The target is a PRD domain-containing protein from Pediococcus parvulus.

Target sequence: MHFINAKGVDAESDPTDTLSMKVNRIVNAVFKEYGIKRNLNNQNYFDRLMIHLQYLVERVQNKTLDDHVLNNNIEQDFHRLYPKSYEISGKICGQLESNLKITLNENERVYFIIHIQRLIQESENVLP

Starting nanobody, numbered sequentially along the chain: QVQLVESGGGLVQAGGSLRLSCAASGFKSPILMMAWYRQAPGKEREWVAAIFLFGGELKYADSVKGRFTISRDNAKNTVYLQMNSLKPEDTAVYYCYVFTQSNYWGQGTQVTVSA

Computed backbone of the complex, before any changes:
């Protein structure tokens, strides 16, 4: 049992648990506001987003967020393609930045847009 | 060690067809989206088509709907852009784009459509 997201030798002194709880609370609060719930049709996409949040926490703690990003207005393209997901993701990202005192680059924001779209699209396309 | 290898560009007459390929290798994180962008001289780079690997959703810019088809070969981790009914306004450098948790761009392949 080495350095995994489960309990380990450094778990008590590791700020990851505290940071992870903040991140999950922020995301879940926005999900409740917009009526996004984990269900049988979206659980794989939901769970992948939760795993990504764990990796984001790790990168924040290890200071490995890459600031050197090509800005090609890719996020603007997603705004046109997925306006509802853009809105929801923007709220999540804004709250993460404010509460964690970090700056999310365009890549991280696009990642949320893609995953939120998967969550809301699967809800709309639920087989009757 | 991430590599994007584009091919298939060239010169073609209006009404003709081309097929672009982009072979992706060396990714350690799951690929979430593969796409094609294009940039004409003096213009901004614009999105053309995308394939989202979760759910398999395909999206197209209005200017290419019905003429272009994006597809993926899962076994080869290769994305294709089939371009039919080409018009002079499709002339551009076409870029392969892959998104994981980071952006990855190909070097681009020139497509020139003559009248």
């Amino acid at each position: 049992m080495h350095f995994i997201n489960a309990k380990g030798v450094d778990a008590e002194s590791d700020p990851t648990d505290t940071l992870s709880m903040k991140v999950n609370r922020i995301v879940n609060a926005v999900f409740k506001e917009y009526g996004i719930k984990r269900n049988l049709n979206n659980q794989n996409y939901f769970d992948r987003l939760m795993i990504h949040l764990q990796y984001l926490v790790e990168r924040v703690q290890n200071k490995t967020l890459d600031d050197h990003v090509l800005n090609n207005n890719i996020e603007q393209d997603f705004h046109r393609l997925y306006p509802k997901s853009y809105e929801i993701s923007g709220k999540i990202c804004g709250q993460l930045e404010s509460n964690l005192k970090i700056t999310l680059n365009e890549n991280e924001r696009v990642y949320f847009i893609i995953h939120i779209q998967r969550l809301i699209q699967e809800s709309e396309n639920v087989l009757p | 060690q991430v590599q994007l290898v584009e091919s298939g560009g060239g010169l073609v007459q209006a009404g003709g067809s081309l097929r672009l390929s982009c072979a992706a290798s060396g990714f350690k994180s799951p690929i979430l989206m593969m796409a094609w962008y294009r940039q004409a001289p003096g213009k901004e780079r614009e999105w053309v088509a995308a394939i989202f690997l979760f759910g398999g959703e395909l999206k197209y810019a209005d200017s290419v709907k019905g003429r272009f088809t994006i597809s993926r070969d899962n076994a080869k981790n290769t994305v294709y852009l089939q371009m039919n009914s080409l018009k002079p306004e499709d002339t551009a450098v076409y870029y392969c784009y892959v998104f994981t948790q980071s952006n990855y761009w190909g070097q681009g392949t020139q497509v020139t459509v003559s009248a």

All structures and binding effects described here are computed, not measured.

## Trial 1: CDR2 and CDR3

With K59L + Q101T, computed binding goes down. In the starting design, the binder's K59 rests against target Y82, while its Q101 lies on target H52 and Y111 and hydrogen-bonds to target R59. Shorter side chains may fail to reach these partners, but the variant has no reliable pose to confirm it.

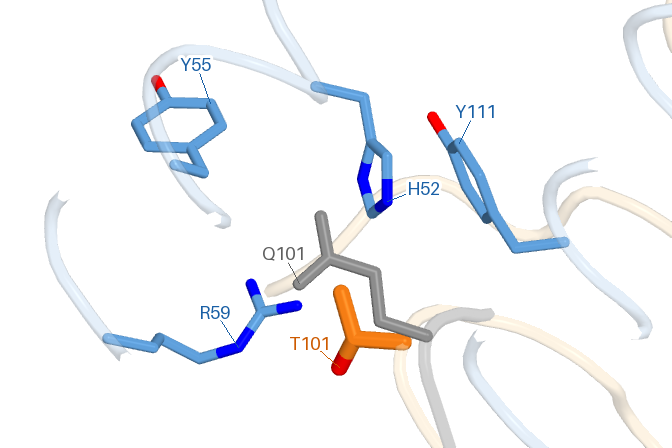
Q101T near target H52, R59 and Y111, laid onto the earlier pose, with the old side chain gray, the new one orange and target residues blue. Throughout, dashed lines are the polar contacts of just the one model drawn; only those that persist from model to model count as bonds in the text.

## Trial 2: Changing charges

E57K + S102D comes out far behind in the prediction. The binder's E57, in CDR2, hydrogen-bonds to target Y82 and Q121, whereas S102, in CDR3, only grazes target N107. Lysine cannot accept hydrogen bonds as glutamate does, which is a plausible cause, though the pose is uncertain and the aspartate could also contribute.

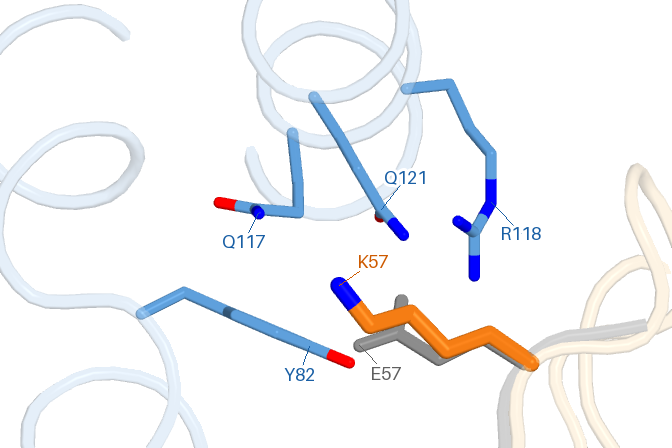
E57K laid onto the earlier pose, near target Y82, R118 and Q121.

## Trial 3: Two tyrosines

Predicted binding is reduced by F52Y + T100Y. The binder's F52, in CDR2, sits against target F78 and Y82, and its T100, in CDR3, just brushes target Y111. An added hydroxyl or a bulky new ring could crowd these aromatic neighbors, but the model cannot place the variant with confidence.

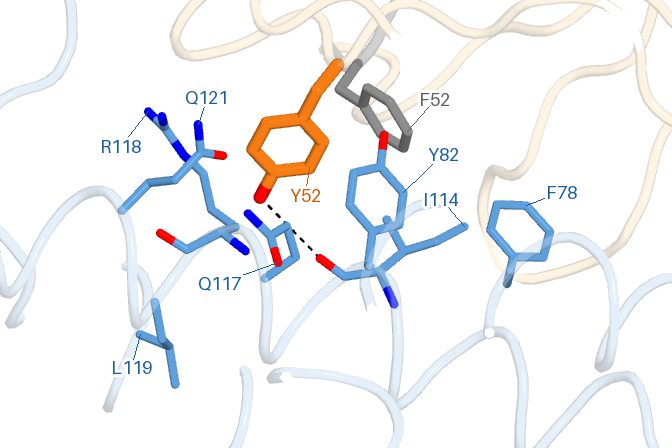
F52Y with nearby target residues, including F78 and Y82.

## Trial 4: Larger rings in CDR3

Y97W + S102H + N103H leaves predicted binding essentially unchanged. The binder's W97 keeps the tyrosine's contact with target I74 and also reaches F78, while binder F52 loses touch with F78. H103 trades a hydrogen bond to target N107 for contact with I74, and position 102 stays peripheral. The gains and losses seem to cancel.

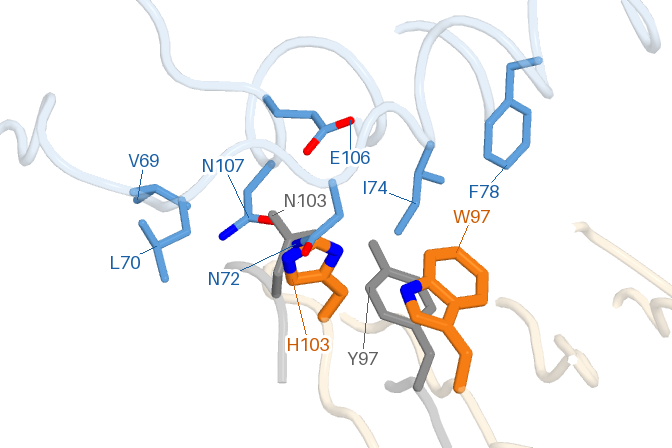
N103H and Y97W near target I74, F78 and N107.

## Trial 5: Methionine at 101

Q101M comes out about level with the working design, still the starting sequence. Methionine keeps the contacts with target H52 and Y111 but loses the hydrogen bond to target R59. Its backbone now bonds to target N107, and the binder's framework R45 bonds to the backbone of target N72. The link to R59 appears replaceable.

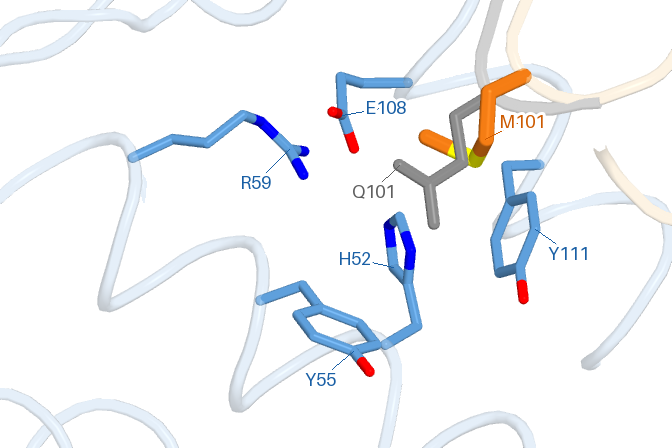
Q101M near target H52, R59 and Y111.

## Trial 6: Positions 57 and 99

Computed binding drops sharply with E57L + F99Y, and no dependable pose emerges. Leucine cannot make the hydrogen bonds of binder E57. The binder's F99, in CDR3, nestles among target N107, V110, Y111 and I114, a largely nonpolar patch where a hydroxyl might be costly to bury. Either mutation could be responsible.

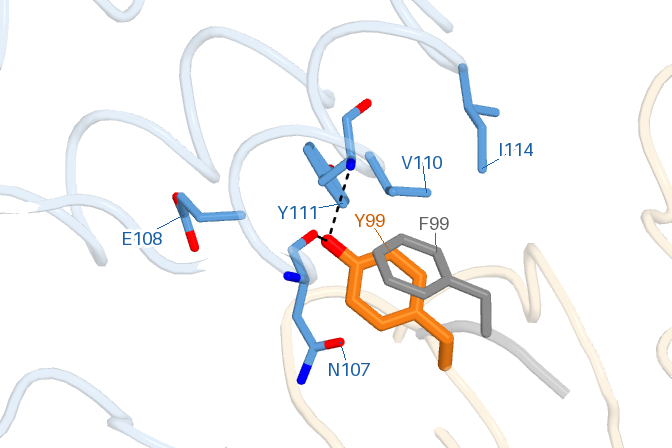
F99Y near target N107, V110, Y111 and I114.

## Trial 7: All three loops

P30A + K59V + F99I comes out behind in the prediction. Each mutation shrinks a binder side chain that touches the target: P30, in CDR1, at R48, K59 at Y82, and F99 at the patch around V110. Lost packing is a reasonable guess, but the variant's placement is too uncertain to tell.

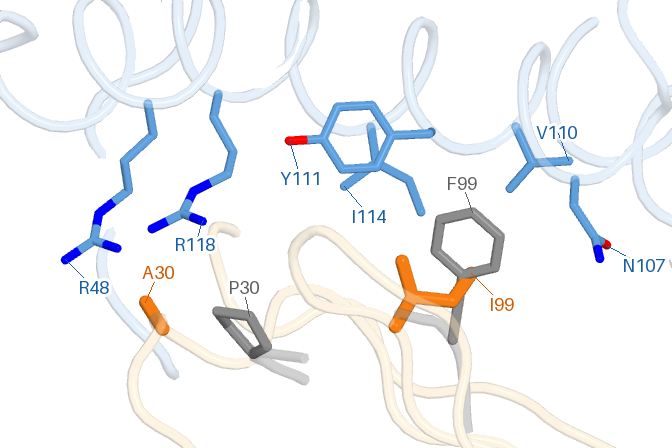
F99I and P30A with target R48, V110, Y111 and I114.

## Trial 8: Aspartate and arginine

With E57D + Q101R, computed binding goes up, and this becomes the working design. The binder's shorter D57 keeps the negative charge and the hydrogen bond to target Y82, giving up Q121. R101 stays against target Y111 but leaves H52 and R59, and binder framework Y37 gains contact with target I74. These contacts do not clearly explain the improvement, and neither mutation is tested alone.

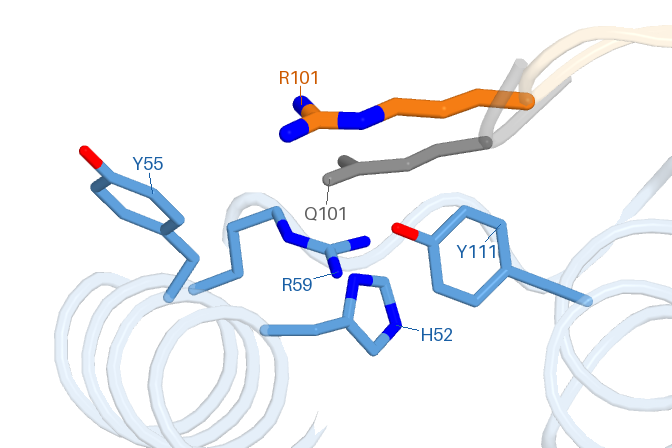
Q101R near target H52, R59 and Y111.

## Trial 9: A charge in CDR1

P30E makes no real difference to predicted binding and is set aside. In the working design, binder P30 no longer has a consistent partner, whereas glutamate forms salt bridges with target R48 and R118. The charges match, but exposed salt bridges often gain little because both partners must shed water.

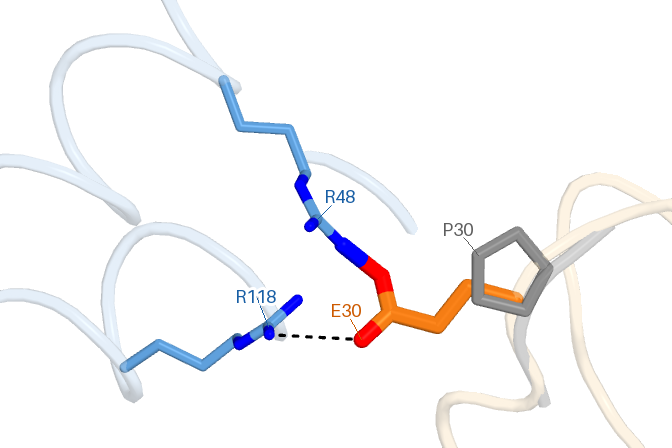
P30E with target R48 and R118.

## Trial 10: A pair in CDR1

Predicted binding is improved by P30E + M33F, and both are carried forward. The binder's E30 pairs with target R48, while F33 keeps methionine's contact with target F78 and adds I114. Since P30E alone was neutral, the phenylalanine probably makes the difference, alone or together with E30. Its broad ring suits this hydrophobic surface.

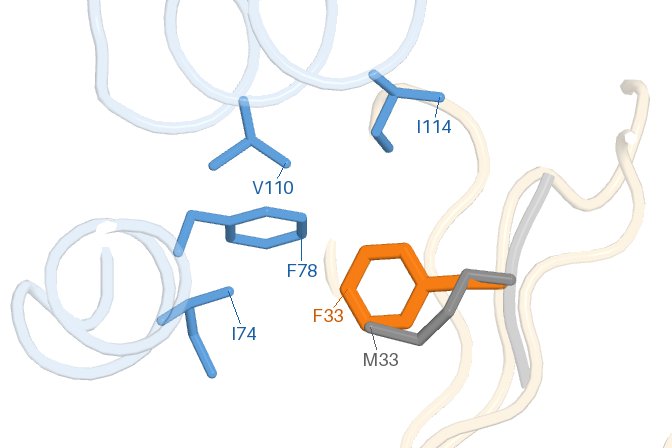
M33F near target F78 and I114.

## Trial 11: Positions 32, 97 and 99

L32P + Y97D + F99I sends computed binding far down, leaving no trustworthy pose. All three original binder residues cover hydrophobic target surface: L32 at Y111 and I114, Y97 at I74, and F99 around V110. Proline may distort CDR1, aspartate puts a charge beside I74, and isoleucine is smaller than the ring it replaces. Their effects cannot be separated.

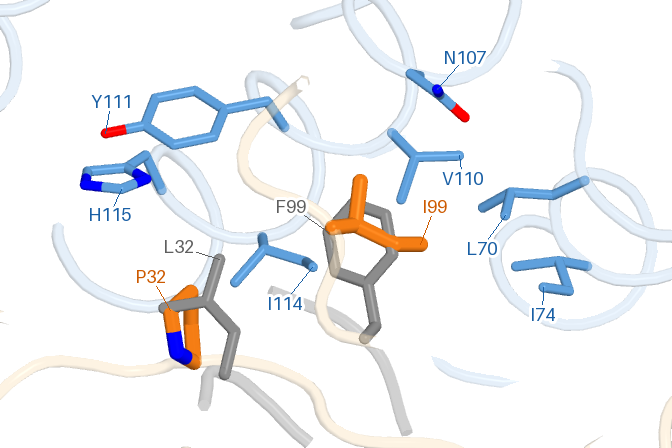
F99I and L32P near target V110, Y111, I114 and H115.

## Trial 12: Leucine and arginine

The prediction is about even for F33L + F99R, so neither is kept. The binder's L33 touches target F78 and Y82 rather than F78 and I114. R99 still lies along target V110 and I114 and hydrogen-bonds to N107, including its backbone, but loses Y111. Several other contacts shift too. Arginine's long stem and polar tip may together substitute for the ring.

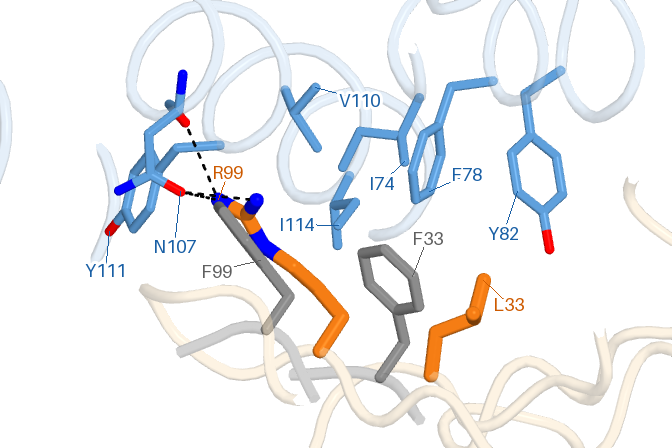
F99R and F33L near target F78, Y82, N107, V110 and I114.

## Trial 13: Serine at 103

N103S comes out ahead in the prediction and joins the working design. At this binder CDR3 position, both asparagine and serine hydrogen-bond to target N107. The smaller serine may make the bond with less strain, though the contacts themselves do not account for the gain.

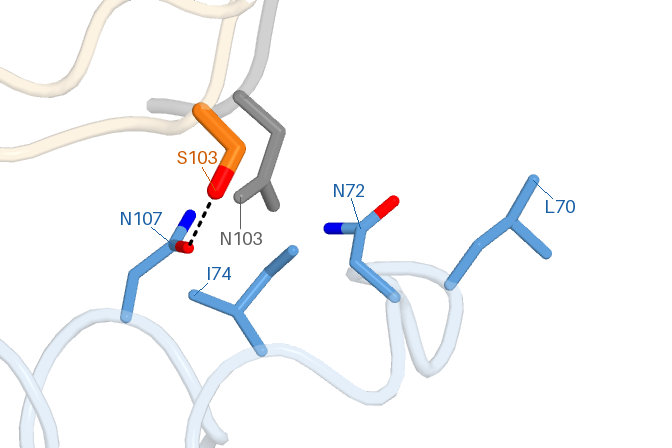
N103S near target I74 and N107.

## Trial 14: Three trimmed side chains

Predicted binding is greatly reduced with F52V + Y97F + F99I. The binder's V52 retains target Y82 but loses F78, and F97 still meets I74. I99 touches target F78 and I114, abandoning N107, V110 and Y111. Uncovering that patch may be the main cost, although I99 is never tried alone.

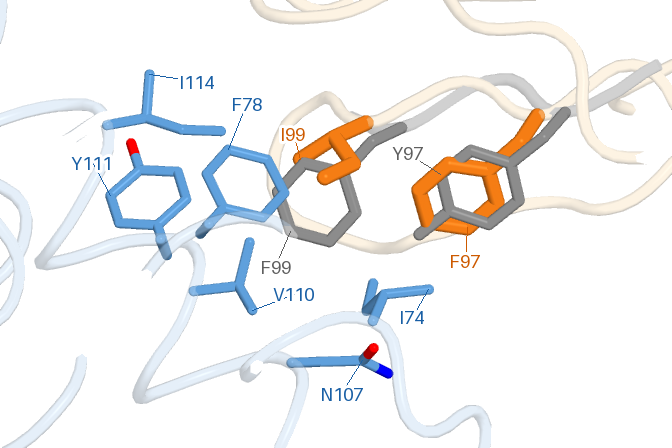
F99I and Y97F near target I74, F78, V110, Y111 and I114.

## Trial 15: Reshaping CDR2

Computed binding goes up with F52M + L53V + G55D, and all three enter the working design. The binder's M52 keeps target Y82 and exchanges F78 for I114 and Q117, while binder F33 and F54 lose I114. Binder Y37 also settles against target D77. Position 53 has no lasting contact before or after, and 55 only skims target Q121. Flexible methionine may fit better, but the other two could help by shaping the loop.

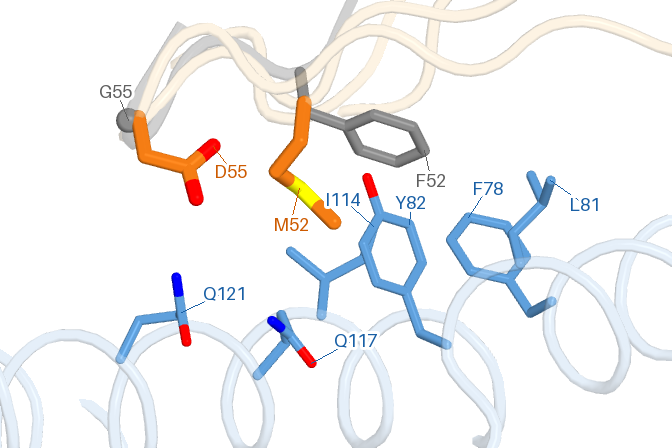
F52M and G55D near target F78, Y82, I114, Q117 and Q121.

## Trial 16: Swapping polarity in CDR3

F99N + R101L falls well behind in the prediction. The binder's small, polar N99 makes only glancing contact with target N107, V110 and I114. L101 keeps target Y111 and adds H52, while other contacts come and go, including the loss of binder R45's bond to target N72. Poor coverage at 99 is the likelier cause, though leucine may share the blame.

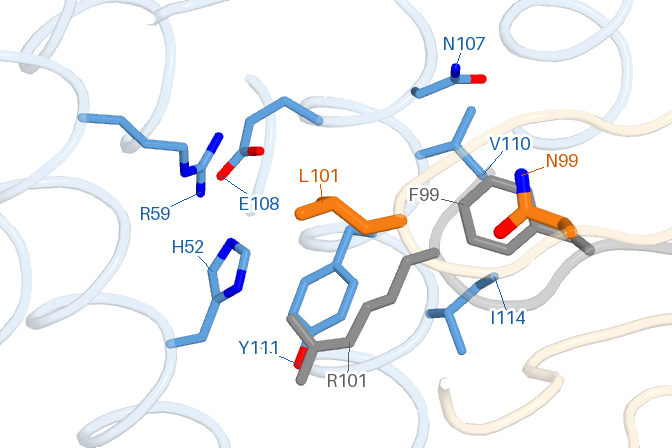
R101L and F99N near target H52, N107, V110, Y111 and I114.

## The resulting design

The best design comes from trial 15 and carries P30E + M33F + F52M + L53V + G55D + E57D + Q101R + N103S. Its predicted binding is far better than the start's, and its interface is modelled with confidence.

Final sequence: QVQLVESGGGLVQAGGSLRLSCAASGFKSEILFMAWYRQAPGKEREWVAAIMVFDGDLKYADSVKGRFTISRDNAKNTVYLQMNSLKPEDTAVYYCYVFTRSSYWGQGTQVTVSA

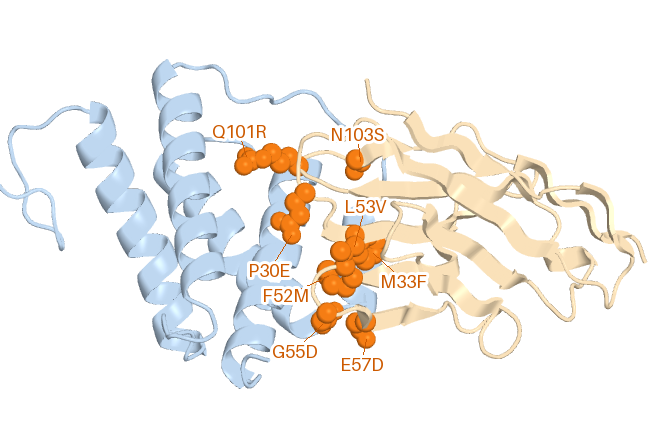
The final complex, with the target pale blue, the binder pale orange and side chains that differ from the start as orange spheres.

## What this target wants

The predictions favor broad coverage of the target's hydrophobic helical surface. Binder F99 covers target V110, Y111 and I114, with L32 and R101 also on Y111. Binder F33 lies on target F78 and L81, and flexible M52 spans Y82, I114 and Q117. Binder aromatics complete the surface: Y37, Y97 and W105 at target I74, W47 at L81, and F54 along Q117, R118 and Q121.

Around this core, the predictions favor an acidic binder residue at 57 for target Y82 and a small serine at 103 for target N107. Binder E30 complements target R48 and R118, though it brings no computed gain alone.

They disfavor combinations that put isoleucine, asparagine or tyrosine at binder position 99, remove the acid at 57, or shorten K59. These warnings all come from grouped mutations, and the level result with R99 suggests that reach and fit at 99 matter more than an aromatic ring.